# Side-chain replacements in a minibinder against AP-4-A phosphorylase

The site considered here, on AP-4-A phosphorylase from Alphaproteobacteria, poses a mixed chemical problem. It consists largely of loops, where nonpolar side chains lie beside acidic residues and exposed peptide groups. A binder has to cover the nonpolar surface while leaving the polar groups with partners, whether its own atoms or water.

Target sequence: MTCIFCAISSGEAPAYILCRNQYALAFLSLEGHPLIVPRCHLSGLNDLDDQTAAALFQMATKVSRALRATIGCEGINLILSDGVAAGQDVFHVHLNVKPRWNGDDVILRWDTSTAPEITRAELASALKKQLSTL

Starting binder, a minibinder of 81 residues: SQRELYYKIMRAIFDFMKENGADVTLEEVAEYVKKKLGMSDEEIEDYKEVIKYYYLQFKQDLKKGKFSEKAFKELIANANQ

Folding the sequences together gives this model.
């Protein structure tokens, strides 16, 4: 299956390209906010090496500054959806740079009713153990 | 070339939606693209993500009143920079 973000990154499929470098590309989403993608086809967070992960975030800070200067937004959300459960529908990592204004119609909501039943101390201990194996 | 194929796909989607409006389904658009470009079932499945991407783009443009030949040509011109 042909990946649309690979096709955009290679210059084969049209998009409004904002900037690019060796590791990352920024272009406008369908809704008109910037998207930042790795140049390589990397499906999720578990596929990002440190170099690429750093490049995505560095580009996000530059794009954020340009966005504020251009349209005067009062805030920025960086949103990356990894996996179907998070709403990922293109399996090539993409970082949304979403401009925000006081009173805008953007709603971010967390449902805490499904939080883990273990205590924060137990969760922290378990997570630390897993991180030590990386 | 792959650029030419993407242009033909985009043009087919654009033309179909210009004629039929925003309420067409992805399945209807994909069937039109298949027939217009003479694609096999395997080929249309291979380009499904590309077709969906531009379908959603044009659908949004239609709903926002930003759908035009000028806008289409500007997008193509930007891609060639």
């Amino acid at each position: 299956m042909t990946c649309i973000f690979c096709a955009i990154s290679s210059g084969e499929a049209p998009a409004y390209i904002l900037c690019r470098n060796q590791y990352a590309l920024a272009f406008l989403s369908l809704e008109g906010h910037p998207l930042i993608v790795p140049r390589c086809h990397l499906s999720g967070l578990n596929d990002l090496d440190d170099q690429t992960a750093a490049a995505l975030f560095q580009m996000a800070t530059k794009v954020s500054r340009a966005l504020r200067a251009t349209i005067g937004c009062e805030g920025i959300n960086l949103i990356l959806s990894d996996g179907v459960a998070a709403g990922q529908d293109v399996f090539h990592v993409h970082l949304n740079v979403k401009p925000r204004w006081n009173g805008d119609d953007v709603i971010l909501r967390w449902d805490t009713s499904t939080a883990p039943e273990i205590t924060r101390a137990e969760l922290a201990s378990a997570l630390k153990k897993q991180l030590s194996t990386l | 070339s792959q650029r030419e194929l993407y242009y033909k796909i985009m043009r087919a989607i654009f033309d179909f939606m210009k004629e039929n409006g925003a309420d067409v389904t992805l399945e209807e658009v994909a069937e039109y693209v298949k027939k217009k470009l003479g694609m096999s079932d395997e080929e249309i499945e291979d380009y499904k993500e590309v077709i969906k991407y531009y379908y959603l783009q044009f659908k949004q443009d239609l709903k926002k009143g930003k759908f035009s030949e000028k806008a289409f040509k500007e997008l193509i011109a930007n891609a060639n920079q």

All structures and outcomes below are computed, not measured, and real binding may differ. Each variant is made from the running best, initially the starting binder, and is compared with it.

## The rim of the interface and the Leu30 patch

The first variant is Q2K/N78S. Binder Gln2, just ahead of helix 1, rests against target Glu12, and binder Asn78, in helix 4, lies on target Tyr16. The pair is predicted to strengthen binding and becomes the running best. Lys2 only grazes Glu12, whereas Ser78 keeps the Tyr16 contact and adds a hydrogen bond to the backbone of target Ala15. A small hydroxyl side chain may suit this exposed backbone, although the two replacements cannot be judged separately.

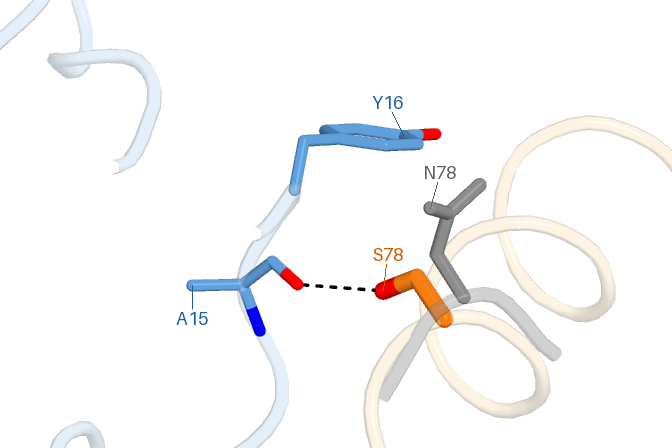
N78S beside target Ala15 and Tyr16, with the old side chain in gray, the new one in orange and target residues in blue. These views use one predicted model apiece and draw its polar contacts as dashes; some don't hold up in repeat predictions, and the text doesn't count them.

Q57L/D61M changes two polar residues in helix 3. Binder Gln57 packs against target Leu30, and Asp61 has no stable contact with the target. The modelled interaction gets stronger, and both replacements are carried forward. Leu57 stays on Leu30, and Met61 reaches target Tyr16 as binder Ser78 lets go of it. Each places nonpolar atoms against a largely nonpolar partner, a plausible source of the gain, though their shares are unknown.

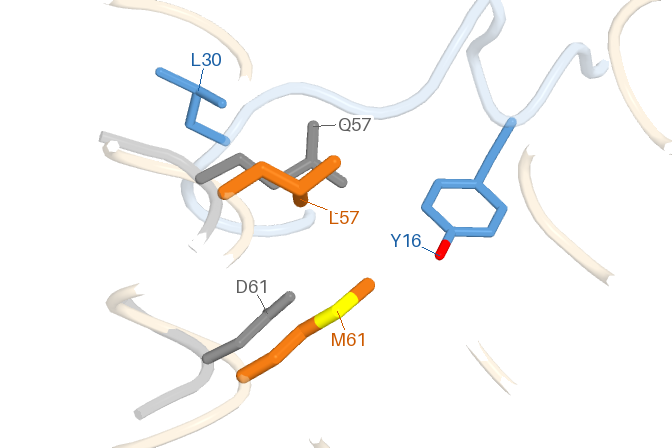
Q57L/D61M with target Tyr16 and Leu30.

## The target's N-terminal helix and flanking loops

In Y6W/E49G, both positions start with close partners. Binder Tyr6, in helix 1, lies against target Thr2, Ala7, Glu12 and Ala13, while Glu49, in helix 3, packs on target Ile4 and hydrogen-bonds to its backbone. This variant is predicted to weaken binding greatly and is set aside. No reliable bound arrangement emerges, so new contacts cannot be described. Tryptophan may be too bulky, and glycine both removes the carboxylate and tends to destabilize helices; either could be responsible.

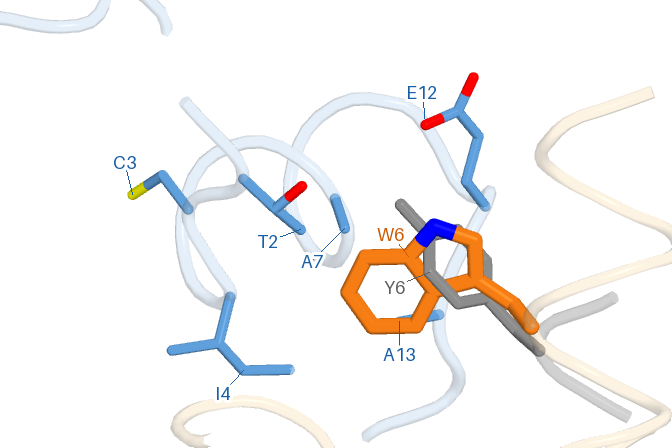
Y6W with target Thr2, Cys3, Ile4, Ala7, Glu12 and Ala13.

Y6R replaces the same ring, which spans target Thr2, Ala7, Glu12 and Ala13, with a flexible, positively charged side chain. The change is expected to hurt badly. Arg6 forms a salt bridge with Glu12 and still touches Ala7, but loses Thr2 and Ala13, while binder Tyr54 picks up Ala13. An ion pair at the protein surface apparently cannot make up for the ring's broad packing.

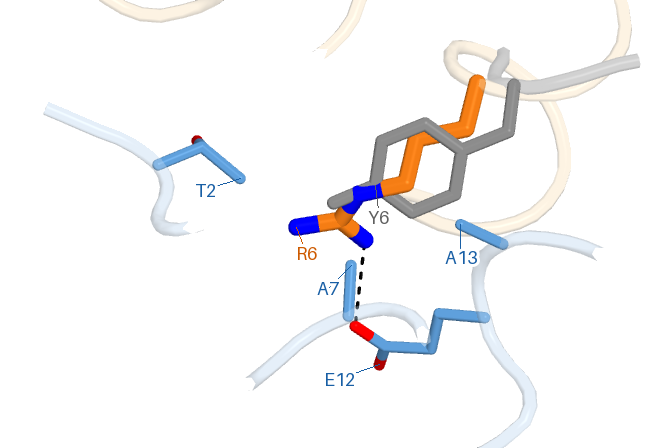
Y6R with target Thr2, Ala7, Glu12 and Ala13.

Next comes M10Y/Y53R. Binder Met10, in helix 1, contacts target Pro14, and Tyr53, in helix 3, covers target Ile4, Ile8 and Leu30. The modelled interaction gets much weaker. Tyr10 still meets Pro14, and Arg53 keeps the old neighbors and adds a hydrogen bond to the backbone of target Leu28, so the contacts alone do not explain the loss. A charge among aliphatic residues could be costly to strip of water, but crowding by Tyr10 is also possible.

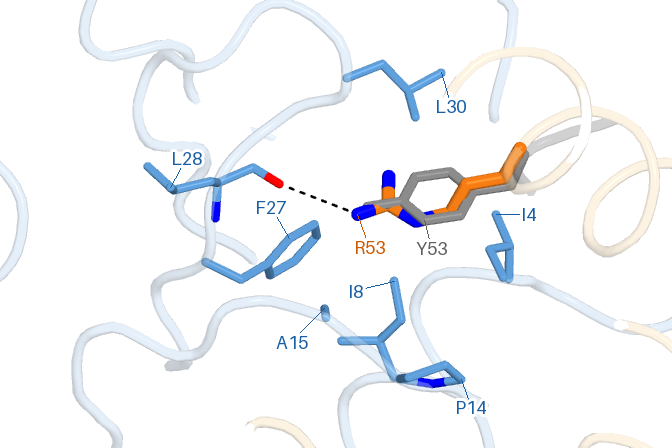
Y53R with target Ile4, Ile8, Leu28, Leu30 and nearby residues.

Y6F removes only the hydroxyl from the binder ring that sits on target Thr2, Ala7, Glu12 and Ala13. It is predicted to be harmless but no improvement, so the running best keeps tyrosine. Phe6 retains all of these contacts, suggesting that the ring matters more than its hydroxyl.

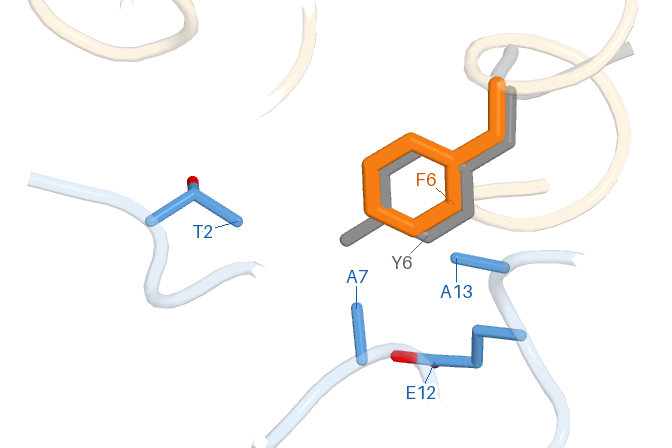
Y6F with target Thr2, Ala7, Glu12 and Ala13.

E49D/L75A shortens two binder side chains. Glu49 contacts target Ile4 and its backbone, and Leu75, in helix 4, lies along target Pro14, Ala15 and Tyr16. The combination is predicted to be very harmful. Asp49 meets target Met1 instead of Ile4, and Ala75 merely brushes Pro14 and Tyr16. Elsewhere, binder Tyr53 trades target Ile8 for Phe5, Tyr54 loses its hydrogen bond to the Pro14 backbone, and Leu56 leaves target Leu30. Reach probably matters at one or both positions, with the shorter side chains letting the interface shift.

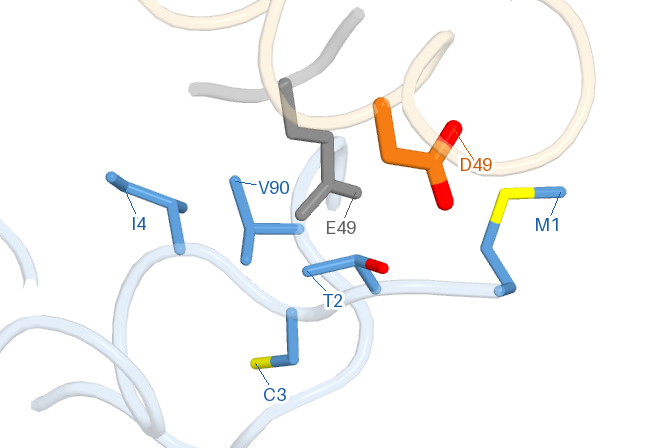
E49D with target Met1, Thr2, Cys3, Ile4 and Val90.

## The Pro14 and Leu30 loops

In M10R/A71E, binder Met10 starts against target Pro14, while Ala71, in helix 4, only skims target Tyr16. The pair is expected to hurt. Arg10 leaves Pro14 and barely reaches target Glu12, and Glu71 finds no lasting partner. Binder Tyr6 loses target Ala7 and Ala13, and Tyr53 takes over from Tyr54 in bonding to the Pro14 backbone. New polar contacts, including a salt bridge from binder Lys52 to target Asp89, seem not to repay the lost nonpolar packing.

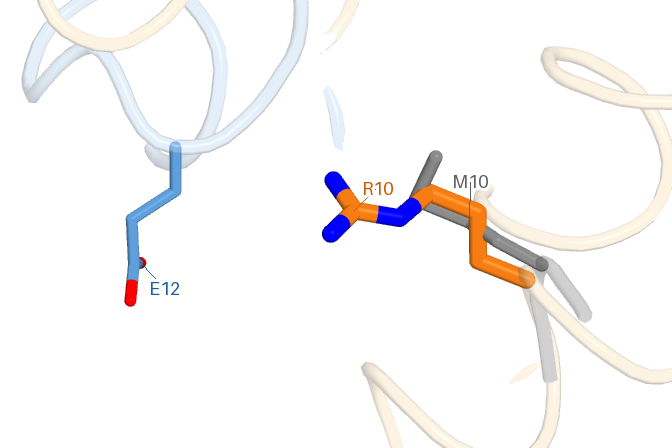
M10R near target Glu12, with the old binder superposed on the new pose.

K48W/Q60M alters two residues of helix 3. Binder Lys48 packs against target Met1, and Gln60 hydrogen-bonds to the backbone of target Leu30. Predicted binding is essentially unchanged, and neither replacement is kept. Trp48 and Met60 make only glancing contact with Met1 and Leu30, respectively, while binder Ser78 regains target Tyr16. The original contacts thus appear dispensable in this combination, and the added nonpolar surface finds little to cover.

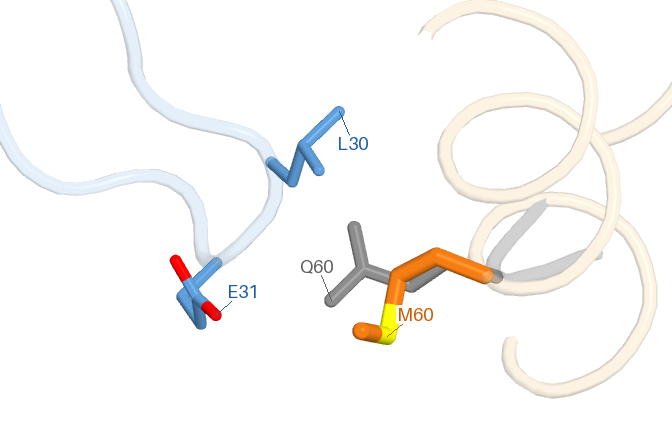
Q60M with target Leu30 and Glu31.

The next variant is R3L/Y54R. Binder Arg3, in helix 1, lightly touches target Gly11 and Glu12, and Tyr54, in helix 3, hydrogen-bonds to the backbone of target Pro14. A large weakening of binding is predicted, and the variant has no dependable placement on the target. Tyr54 has the firmer contact beforehand, which makes its loss the likelier cause, but a contribution from Leu3 cannot be excluded.

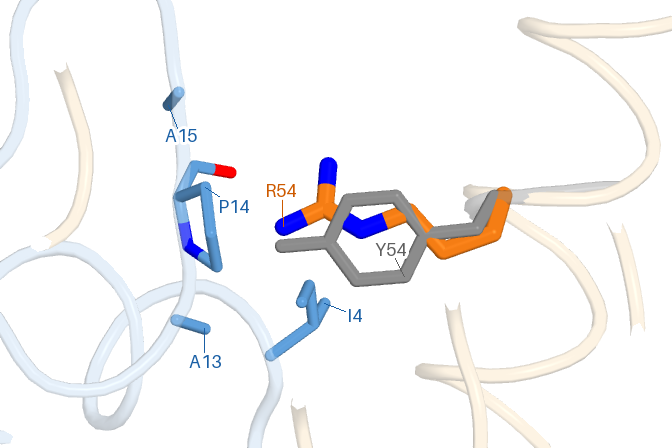
Y54R with target Ile4, Ala13, Pro14 and Ala15, the variant being superposed on the earlier design's pose.

A79S adds a hydroxyl to a small residue of helix 4 that packs against target Pro14. It is predicted to be helpful and joins the running best. Ser79 keeps the Pro14 contact and hydrogen-bonds to the backbone of target Ala15 through both its side chain and its own backbone; binder Ser78 also returns to target Tyr16. This replacement is made alone, so the gain can be assigned to it. Serine probably satisfies an exposed peptide group while staying small enough to preserve the packing.

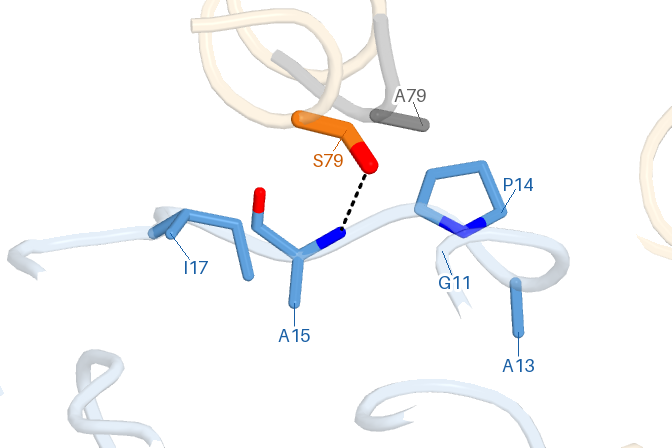
A79S with target Gly11, Ala13, Pro14, Ala15 and Ile17.

## The Glu12 loop and the edges of the site

Y6F/Q60N combines a replacement seen earlier with a shorter amide. Binder Tyr6 contacts target Thr2, Ala7, Glu12 and Ala13, and Gln60 bonds to the backbone of target Leu30. The modelled interaction gets weaker. Phe6 again keeps the ring's contacts, but Asn60 loses the hydrogen bond and only brushes target Leu30 and Glu31. Since Y6F alone was neutral in the previous running best, suspicion falls on Asn60. The missing bond is an incomplete explanation, however, because K48W/Q60M lost it without a predicted penalty.

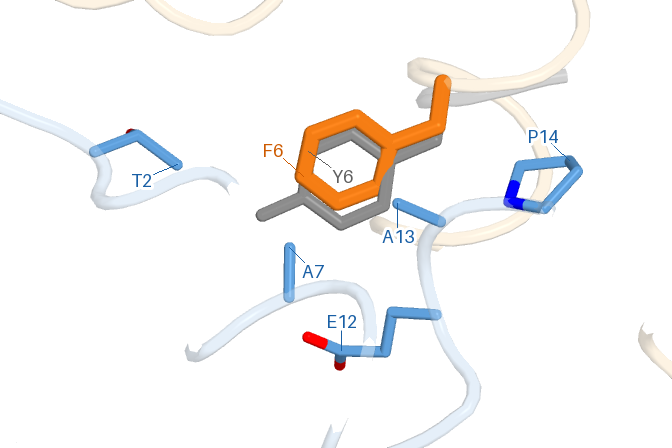
Y6F with target Thr2, Ala7, Glu12, Ala13 and Pro14.

Y6A cuts the binder ring lying on target Thr2, Ala7, Glu12 and Ala13 back to a methyl group. This is predicted to weaken binding. Ala6 reaches only Ala13, and binder Val50 loses target Ile4. The result supports a packing role for the ring. Arginine incurred a larger penalty in its own comparison, so its charge or shape may carry a cost beyond lost packing.

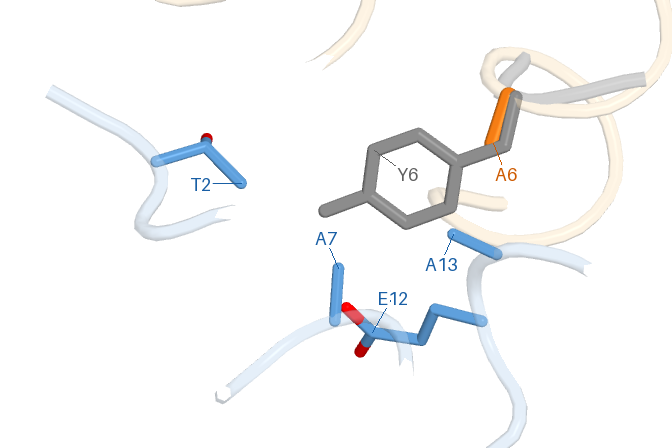
Y6A with target Thr2, Ala7, Glu12 and Ala13.

N80E introduces a negative charge near the binder's C-terminus, where Asn80 has no persistent target contact. It is predicted to be neutral and is not adopted. Glu80 likewise stays clear of the target, which probably accounts for the lack of effect.

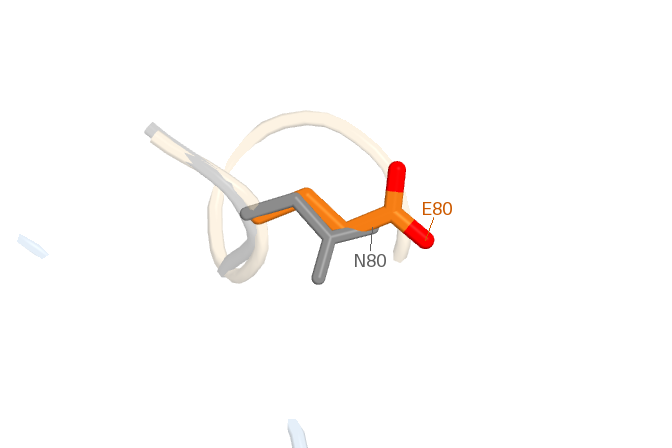
N80E, with no target residue near enough to be drawn.

In L57S/A71F, binder Leu57 starts on target Leu30, and Ala71 lies at the fringe of target Tyr16. The pair is predicted to be harmful. Ser57 still touches Leu30 and gains a hydrogen bond to target Glu31, while Phe71 makes no sustained contact. Binder Glu49 moves from target Ile4 to Met1 and the backbone of Phe91, and Tyr6 loses target Thr2. Poorer coverage of Leu30 would fit the earlier gain from Q57L/D61M, although position 57 is never changed alone.

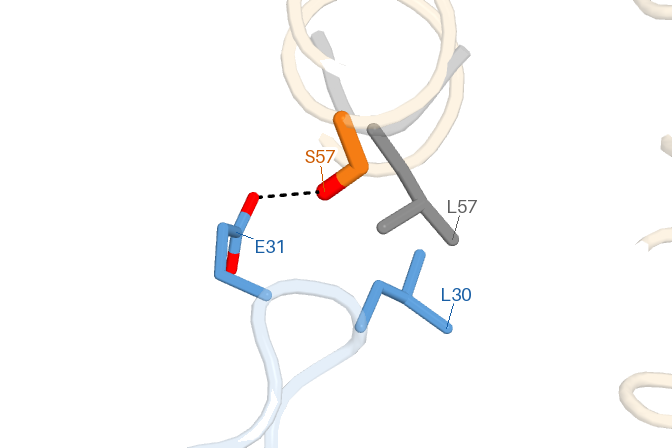
L57S with target Leu30 and Glu31, the old binder being superposed on the new pose.

S1K/S78I changes binder Ser1, which has no regular target partner, and Ser78, which rests on target Tyr16. Predicted binding stays about the same, so the running best stands. Lys1 remains free, and Ile78 packs on Tyr16, as binder Leu57 and Met61 now do too. Binder Tyr7 gains target Pro14, but Ser79 loses the bond from its own backbone to that of target Ala15. The added packing and the lost bond may offset each other.

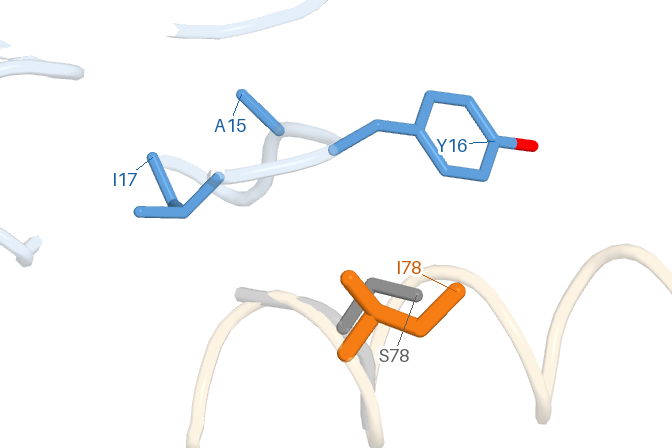
S78I with target Ala15, Tyr16 and Ile17.

## The assembled interface

The best design overall carries Q2K/Q57L/D61M/N78S/A79S. It is predicted to bind much more strongly than the starting binder, and its interface is modelled with confidence. Lys2 and Met61 make no steady contact in this model, and Ser78 lacks its earlier hydrogen bond, so not every retained replacement necessarily contributes.

Final binder: SKRELYYKIMRAIFDFMKENGADVTLEEVAEYVKKKLGMSDEEIEDYKEVIKYYYLLFKQMLKKGKFSEKAFKELIASSNQ

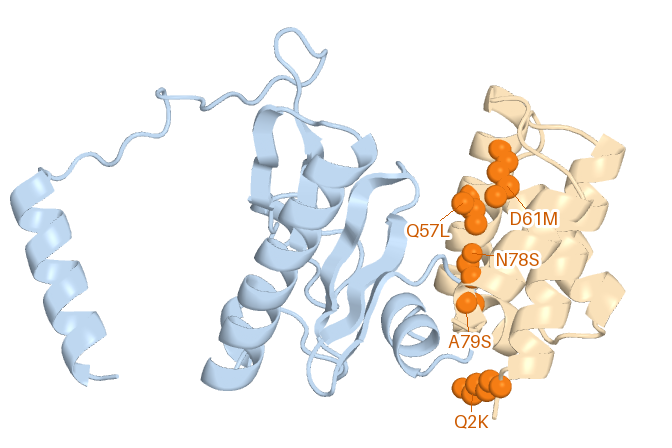
The whole final complex, with the target in pale blue, the binder in pale orange and side chains that differ from the start as orange spheres.

## What the target asks of a binder

The predictions favor nonpolar coverage combined with hydrogen bonds to the target's backbone. The clearest preferences, both from single replacements, are tyrosine or phenylalanine at binder position 6, across target Thr2, Ala7, Glu12 and Ala13, and serine over alanine at position 79, beside the backbone of target Ala15.

Paired replacements give more tentative support to binder Tyr53 and Leu57 on the patch formed by target Ile4, Ile8 and Leu30, and to Met10 and Leu75 along the Pro14 loop. They also favor keeping the long carboxylate of Glu49 for the Ile4 backbone and Tyr54 for the Pro14 backbone. Binder Asp46, which hydrogen-bonds to target Met1 and Thr2, is never varied. Positions 1, 48, 78 and 80 appear tolerant of the changes tried.

The predictions argue against shortening side chains that only just reach their partners, and against putting arginine in place of the binder's packed aromatic or nonpolar residues. In these models, a new salt bridge or hydrogen bond tends to help only when the existing packing survives.